Q: A lysine projects from a strand of the target, a DUF3509 domain-containing protein from Pseudomonadaceae, with a helix alongside. How does the starting nanobody meet this site?

Target: MTTPITRNTAMRLASEAFVPYGCKVRSHEADDSFSLTVHDLQGQVVLSIENIQSTQYANPLRLAGVIGQARADLQRQGRNLDPWAMPFIPDPEVLPEAPPVY

Starting nanobody: QVQLVESGGGLVQAGGSLRLSCAASGFTFGIIIMYWYRQAPGKEREWVAAITARRGTTRYADSVKGRFTISRDNAKNTVYLQMNSLKPEDTAVYYCNVLGFDSSGDIDHYWGQGTQVTVSA

Folding the sequences together gives this model.
């Protein structure tokens, strides 16, 4: 069963996916979307994803795909990322989420 | 409004220990991850450790694994870095960093001012 992910939950999940790099996530309430940038340790933007809409983030599989592609793009730049995978908790109100470990 | 106050730095002999603290305040919707970074003179800033606020899951850079321990006190919104078996290579300014929701509902990183750690041979 897939529980729809809210914008704030999707933003939080995405912000956790790029350790040890920095991440800024901006909400766009007018169209129910958000954008995300990843920064290196010197503060330079190394990846941007604009206009992540509810059709992309409300489904956990689609959100995991968006985040996974972003991680792959950074890894192709030669950047080392901490392991990450989409949590399997369909309703955040029922159980606390923990990041999976690879 | 967000404030990060670091303390605990100083001069210590190789093999010694120090405990750094960082107290965070002013976050409206909560803290997501708390981090330690360091920067040695003439070198790029590097990540040292992270702890998630929700579950307390810890991560470490390879260079400090087994010697450093990150921990937190959620009641005080404080993160700690216990540094044992210190080496001269650990000499750096250590920075606290907090990822959290701001008052506008965005997520951003907030940096402390840094605390100097000097490890003498």
């Amino acid at each position: 069963m897939t529980t729809p992910i809210t914008r704030n939950t999707a933003m939080r999940l995405a912000s956790e996916a790029f350790v040890p790099y920095g991440c800024k996530v901006r909400s766009h309430e007018a169209d129910d979307s958000f954008s995300l940038t990843v920064h290196d340790l010197q503060g330079q933007v190394v990846l941007s994803i604009e206009n992540i809409q509810s059709t992309q983030y409300a489904n956990p599989l689609r959100l995991a795909g968006v985040i996974g592609q972003a991680r792959a793009d950074l890894q192709r730049q030669g950047r080392n990322l901490d392991p990450w995978a989409m949590p399997f908790i369909p309703d955040p109100e029922v159980l606390p989420e923990a990041p999976p470990v690879y | 409004q967000v404030q990060l106050v670091e303390s605990g730095g100083g001069l210590v002999q190789a093999g010694g220990s120090l405990r750094l603290s960082c107290a965070a305040s002013g976050f409206t919707f909560g803290i997501i991850i708390m981090y330690w970074y360091r920067q040695a003179p003439g070198k790029e800033r590097e990540w040292v450790a992270a702890i998630t606020a929700r579950r307390g899951t810890t991560r470490y850079a390879d260079s400090v694994k087994g010697r450093f321990t990150i921990s937190r006190d959620n009641a005080k919104n404080t993160v700690y870095l216990q540094m044992n078996s210190l080496k001269p290579e650990d000499t750096a300014v250590y920075y606290c960093n907090v990822l959290g929701f701001d008052s506008s509902g965005d997520i951003d990183h907030y940096w402390g001012q840094g605390t100097q750690v000097t490890v003498s041979a």

A: Every structure and outcome here is computed from modelled interfaces, not measured. The binder's CDR3 loop runs along the strand bearing that lysine, K24. CDR1 rests on the target's helix at R12 and E16, CDR2 reaches target E16, D82 and E97, and the framework meets target loops around P20 and L41. Each mutant is compared with its parent, the best design so far.

Q: What do Y35H, R54K and I107R do to the binder?

A: Predicted binding is far weaker. In the parent, Y35 grazes target V19, R54 forms a salt bridge with target E16, and I107 nestles against target M11, S15 and V25. The mutant cannot be placed reliably. A charge may suit that largely nonpolar patch poorly, but no mutation is isolated.

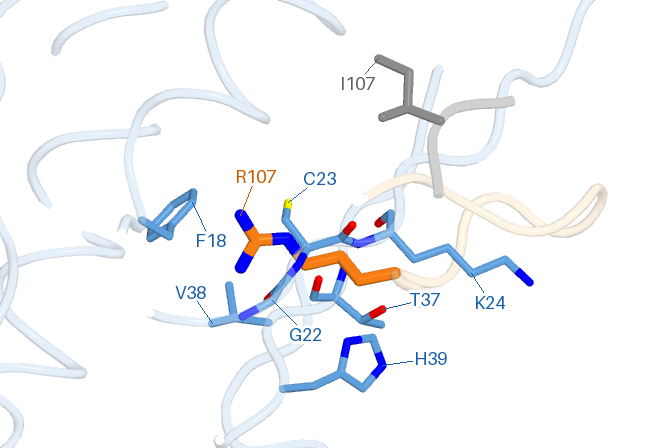
I107R overlaid on the parent's pose near target C23 and K24, with the old side chain gray, the new orange and target residues blue. Dashes in these pictures mark polar contacts in a single prediction; the description keeps to bonds found in a majority of the models.

Q: And R54L, D106N and I107Y?

A: This mutant is predicted to bind far worse, and its position is uncertain. Leucine cannot keep the salt bridge to target E16, asparagine removes a charge beside target R26, and tyrosine may crowd I107's spot.

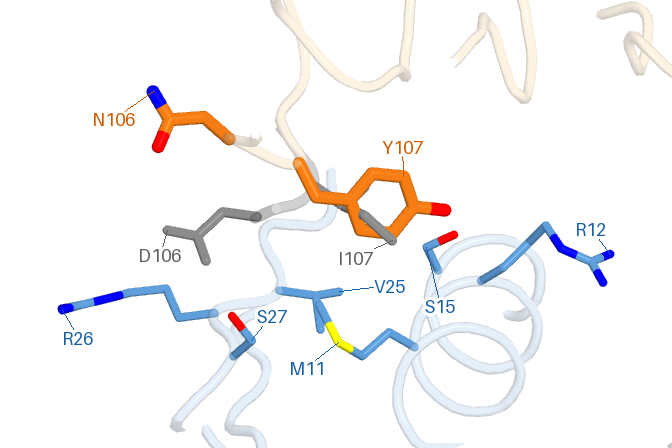
I107Y and D106N on the parent's pose, near target M11, V25 and R26.

Q: What about R54G, I107L and D108E?

A: The combination is predicted to be strongly deleterious, with no dependable pose. Glycine drops R54's charge. The other mutations preserve chemistry but alter shape, which may matter where I107's backbone hydrogen-bonds to that of target V25 and D108 pairs with target K24.

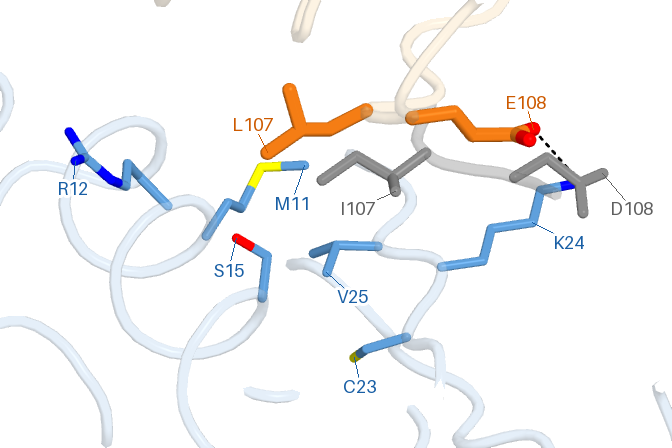
I107L and D108E beside target M11, K24 and V25.

Q: What does D108N do alone?

A: It is predicted to bind far more weakly. Asparagine is about the size of aspartate but neutral, so losing the salt bridge to target K24 is the likely cause, though the new contacts are unresolved.

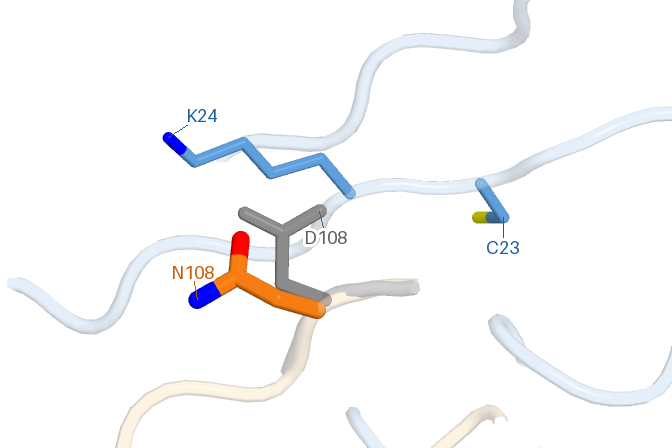
D108N on the parent's pose, with target C23 and K24.

Q: How do I33T, R55Y and I107M fare?

A: Predicted binding is much weaker, and no clear arrangement emerges. The parent's I33 lies against target E16, and its R55 against target E97. Flexible methionine might fill I107's place less snugly, but any of the three could be responsible.

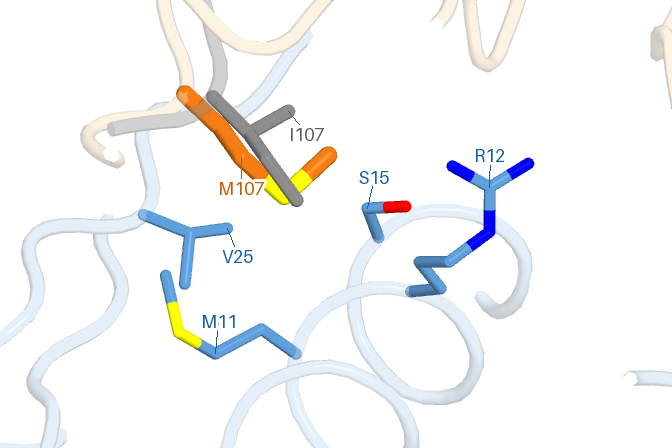
I107M among target M11, R12, S15 and V25.

Q: What about L99Q, S103A and D106N?

A: This mutant is predicted to bind better and becomes the parent. L99 rested on target S15, whereas Q99 hydrogen-bonds to the backbone of target C23, plausibly securing CDR3 to the strand. N106 loses a hydrogen bond to target S27 but keeps the one to its backbone and still lies against target R26. Position 103 has no lasting contact either way. Elsewhere, R54 gains packing and a hydrogen bond with target P96, while Y37 leaves target L41. The credit belongs to the set.

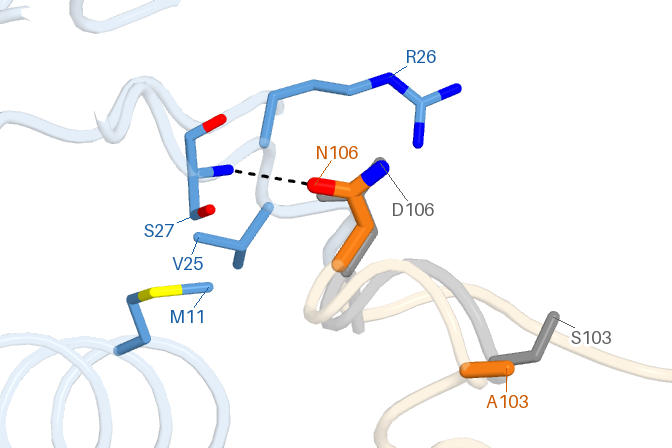
D106N and S103A, with target R26 and S27.

Q: And F29L, I107Y and D108I?

A: They are predicted to be highly deleterious, leaving the pose undetermined. F29's backbone hydrogen-bonds to target R12 in the parent. Isoleucine at 108 cannot pair with target K24, which may be enough to explain the result, even without a bulky ring at 107.

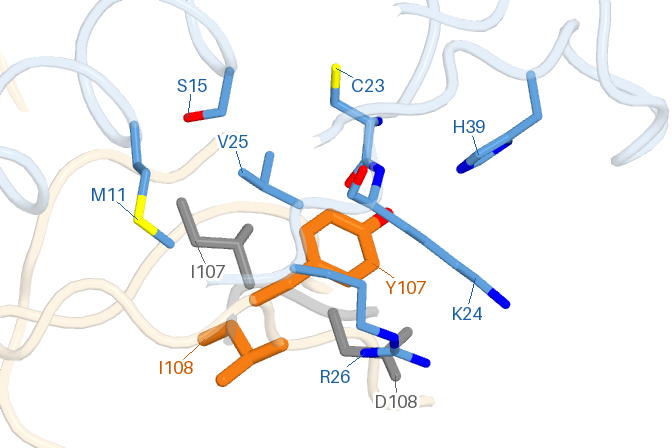
I107Y and D108I on the parent's pose, near target M11, K24 and V25.

Q: What happens with I31K, I32L and F101Y?

A: The mutant is predicted to bind much worse. All three original residues meet the target helix around R12, I31 only lightly. Lysine might repel that arginine, but without a trustworthy pose this is conjecture.

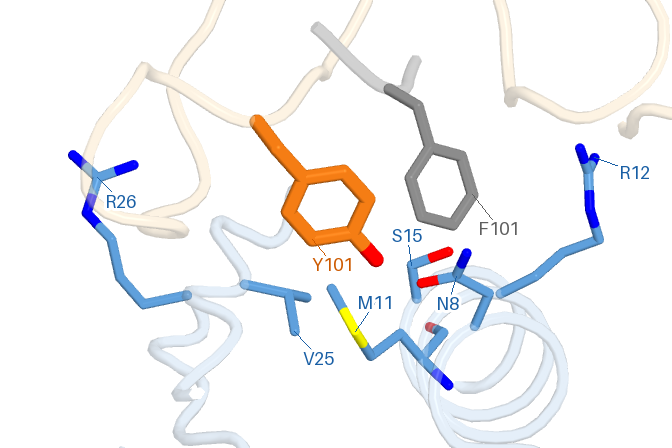
F101Y on the parent's pose, beside target N8, M11 and R12.

Q: And R55G by itself?

A: Predicted binding is far weaker, with no settled placement. R55 only brushes target E97 and P99, so its contacts do not explain so large a loss. Glycine may loosen CDR2.

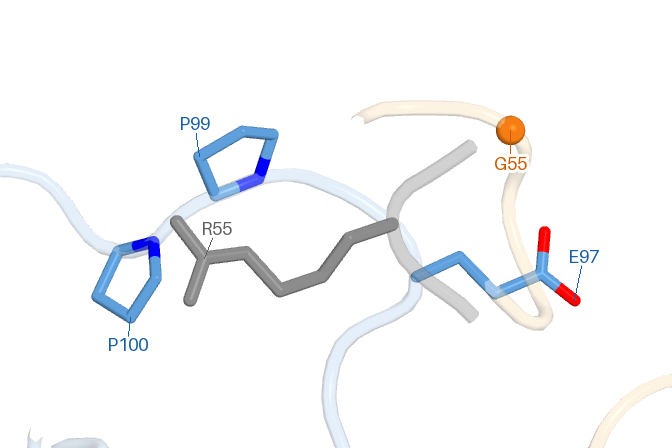
R55G on the parent's pose, near target E97, P99 and P100.

Q: What comes of F29I, I33H and G105S?

A: This mutant is predicted to bind much more weakly and cannot be positioned with confidence. Besides F29's backbone bond to target R12, the old contacts are light: I33 skims the target helix and G105 skims target M11 and S27. Larger residues at 33 and 105 may lack room.

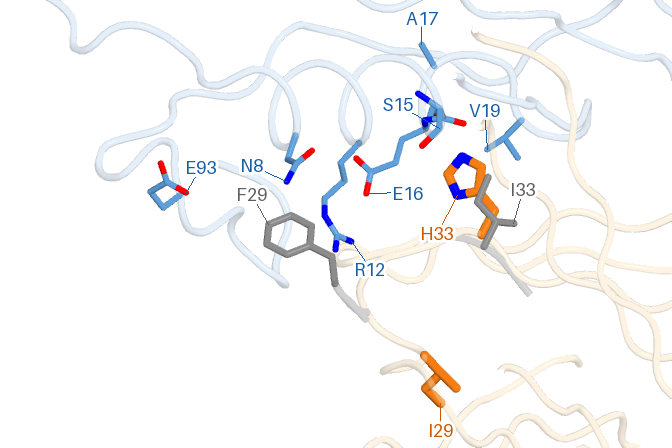
I33H and F29I on the parent's pose, with target R12, E16 and V19.

Q: How about R54L, T57L and I107L?

A: Together they are predicted to be strongly deleterious. The parent's R54 pairs with target E16 and lies along target L95 to E97, while T57 just reaches target D82. The new contacts are uncertain; the lost charge or the altered branching at 107 could contribute.

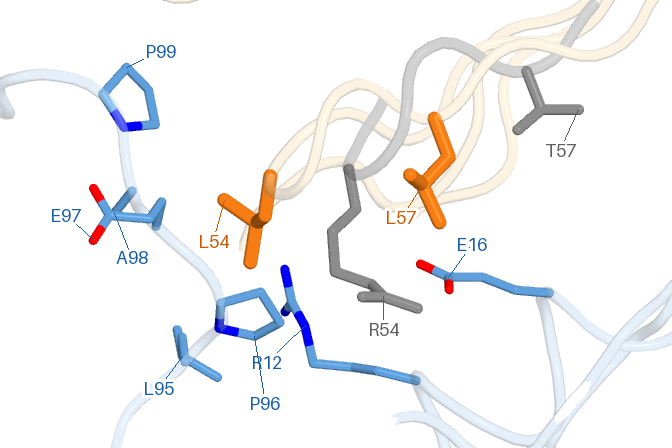
R54L and T57L, with target E16, L95, P96 and E97.

Q: What does N106E do?

A: It is predicted to bind far worse. Glutamate still touches target R26, but forms no salt bridge and loses the hydrogen bond to target S27's backbone. Binder Y35 and Y37 gain packing on target V19 and L41 respectively, while W47 loses target L41, and R54 loses target L95 and its bond to P96. Since aspartate made the S27 bond, extra length seems a likelier problem than charge.

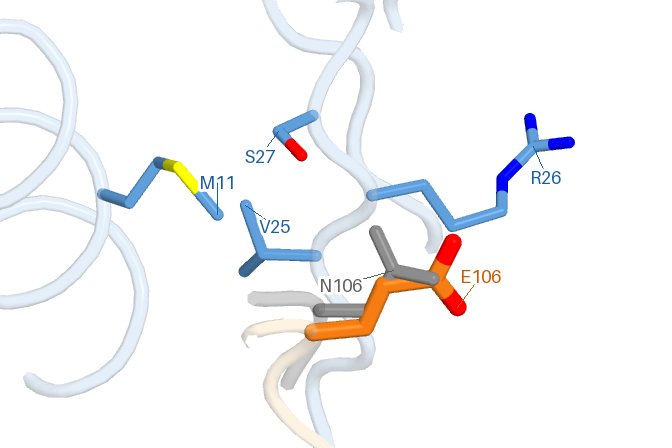
N106E beside target R26 and S27.

Q: And A53G?

A: Predicted binding is stronger, so this mutation is carried forward. Neither residue holds a contact with the target. Binder Y37 regains target L41, and R54 lets go of target P96. Glycine may let CDR2 settle differently, but the contacts offer no clear explanation.

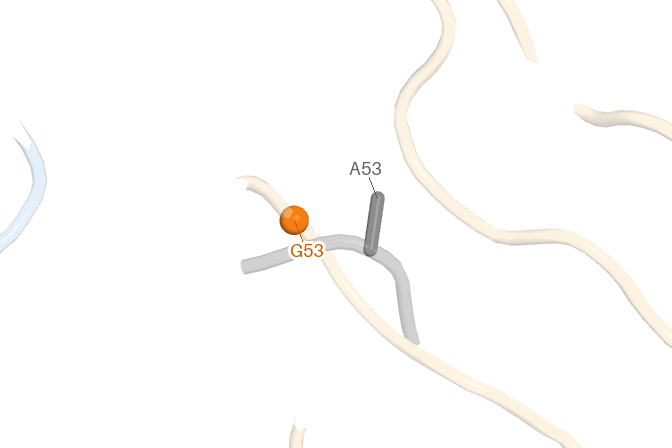
A53G, with no target residue near enough to draw.

Q: What about M34R, R54D and G100A?

A: This mutant is predicted to bind more tightly and is the new parent. Positions 34 and 100 make no steady target contact before or after. R54, which by now lies against target E97 and P100, gives way to an aspartate close to target E16. Like charges should repel, so the contacts do not explain the gain, and no single mutation can claim it.

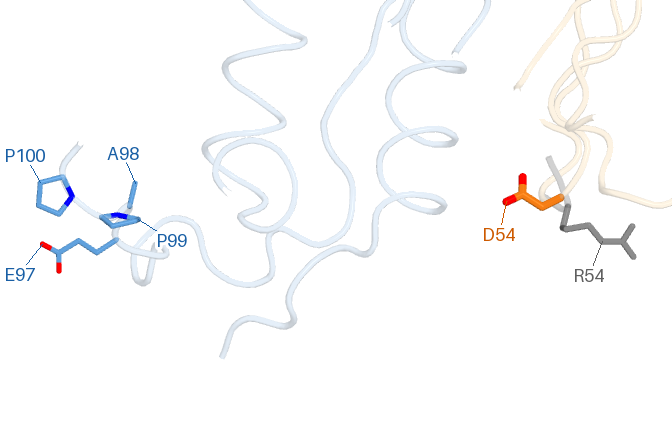
R54D near target E97, A98, P99 and P100.

Q: How does R59E fare?

A: It is predicted to be strongly deleterious. R59 lies against target D82 and forms a salt bridge with it; glutamate keeps no stable contact, and the binder shifts. Reversing the charge probably removes an anchor.

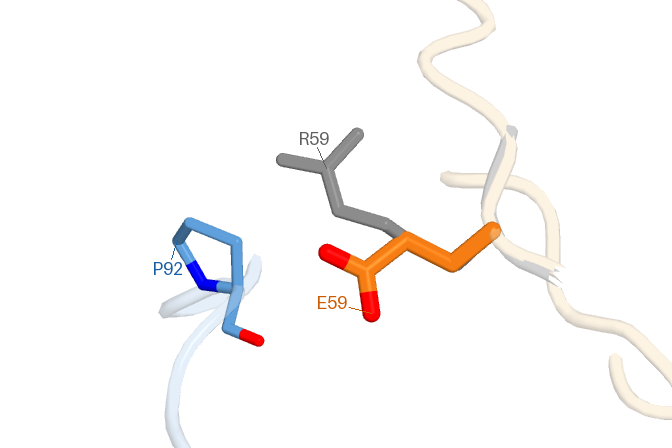
R59E, with the old binder overlaid on the new pose and target P92 drawn.

Q: And R59K, G105V and N106H?

A: Predicted binding is much weaker, with no reliable pose. Lysine stays positive but may not engage target D82 as arginine does. Valine and histidine also add bulk near target S27, so the cause remains open.

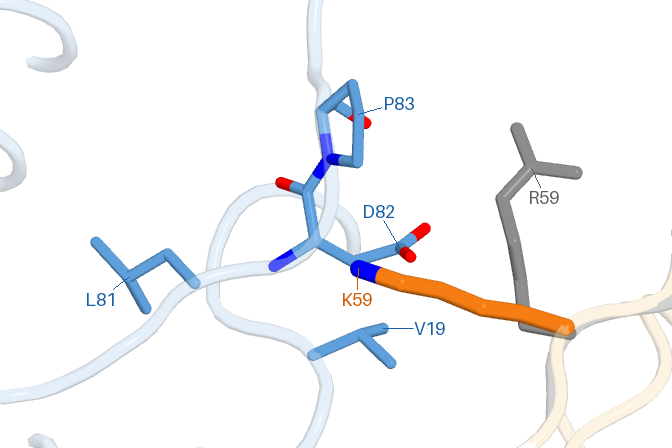
R59K on the parent's pose, near target D82 and P83.

Q: What do I33P, Y35T and N106E do?

A: The mutant is predicted to bind far more weakly, and its placement is unclear. N106E was already unfavorable alone in an earlier parent. Proline could also distort the backbone where I33 meets target E16, and threonine removes a ring that skims target V19 to Y21.

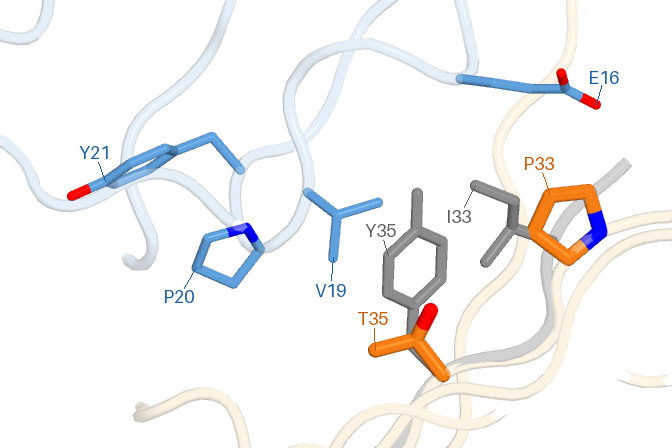
I33P and Y35T on the parent's pose, with target E16, V19, P20 and Y21.

Q: What about A50V, F101Y and N106Y?

A: This mutant is predicted to bind much worse, without a convincing pose. Each mutation enlarges a residue at the interface: A50 by target V19, F101 against target R12, and N106 at target R26 and S27. Crowding is a plausible reason.

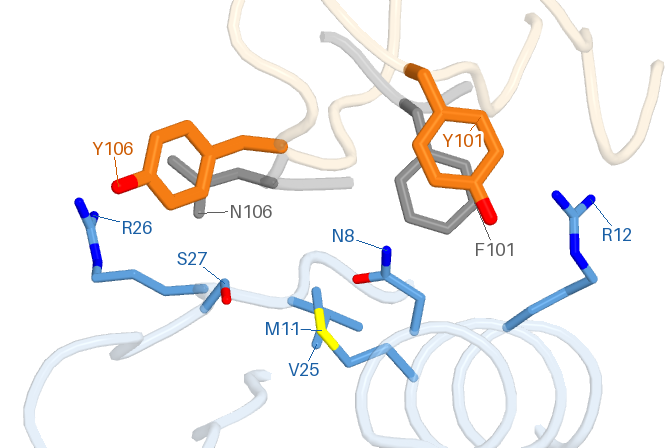
F101Y and N106Y on the parent's pose, near target R12, R26 and S27.

Q: Which design comes out best?

A: The one carrying M34R, A53G, R54D, L99Q, G100A, S103A and D106N. It is predicted to bind far better than the start, with a confidently modelled interface.

Final nanobody: QVQLVESGGGLVQAGGSLRLSCAASGFTFGIIIRYWYRQAPGKEREWVAAITGDRGTTRYADSVKGRFTISRDNAKNTVYLQMNSLKPEDTAVYYCNVQAFDASGNIDHYWGQGTQVTVSA

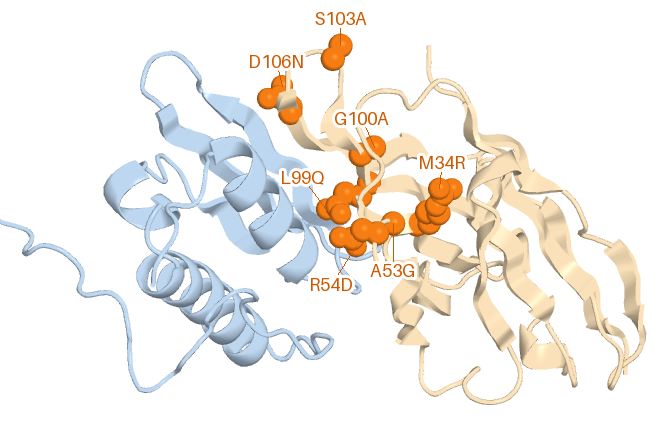
The whole final complex, with the target pale blue, the binder pale orange and side chains that differ from the start as orange spheres.

Q: So what does this target want from a binder?

A: The predictions favor a CDR3 fitted closely to the target strand from G22 to S27. That means a negative D108 for target K24, a short polar residue at 106 for target S27's backbone, and Q99 and H109 hydrogen-bonding to target C23's backbone. Nonpolar I107 covers target M11, S15 and V25; every mutant replacing it has much weaker predicted binding, though none changes it alone.

Around that strand, the favored design keeps a positive R59 for target D82, hydrophobic I32, I33 and F101 against the target helix, and aromatic Y37 and W47 at target P20 and L41.

The predictions disfavor neutralizing D108, reversing R59's charge, lengthening 106 to glutamate and putting glycine at 55. Glycine at 53 is favored despite making no steady contact, so loop shape may matter as well as the side chains that meet the target.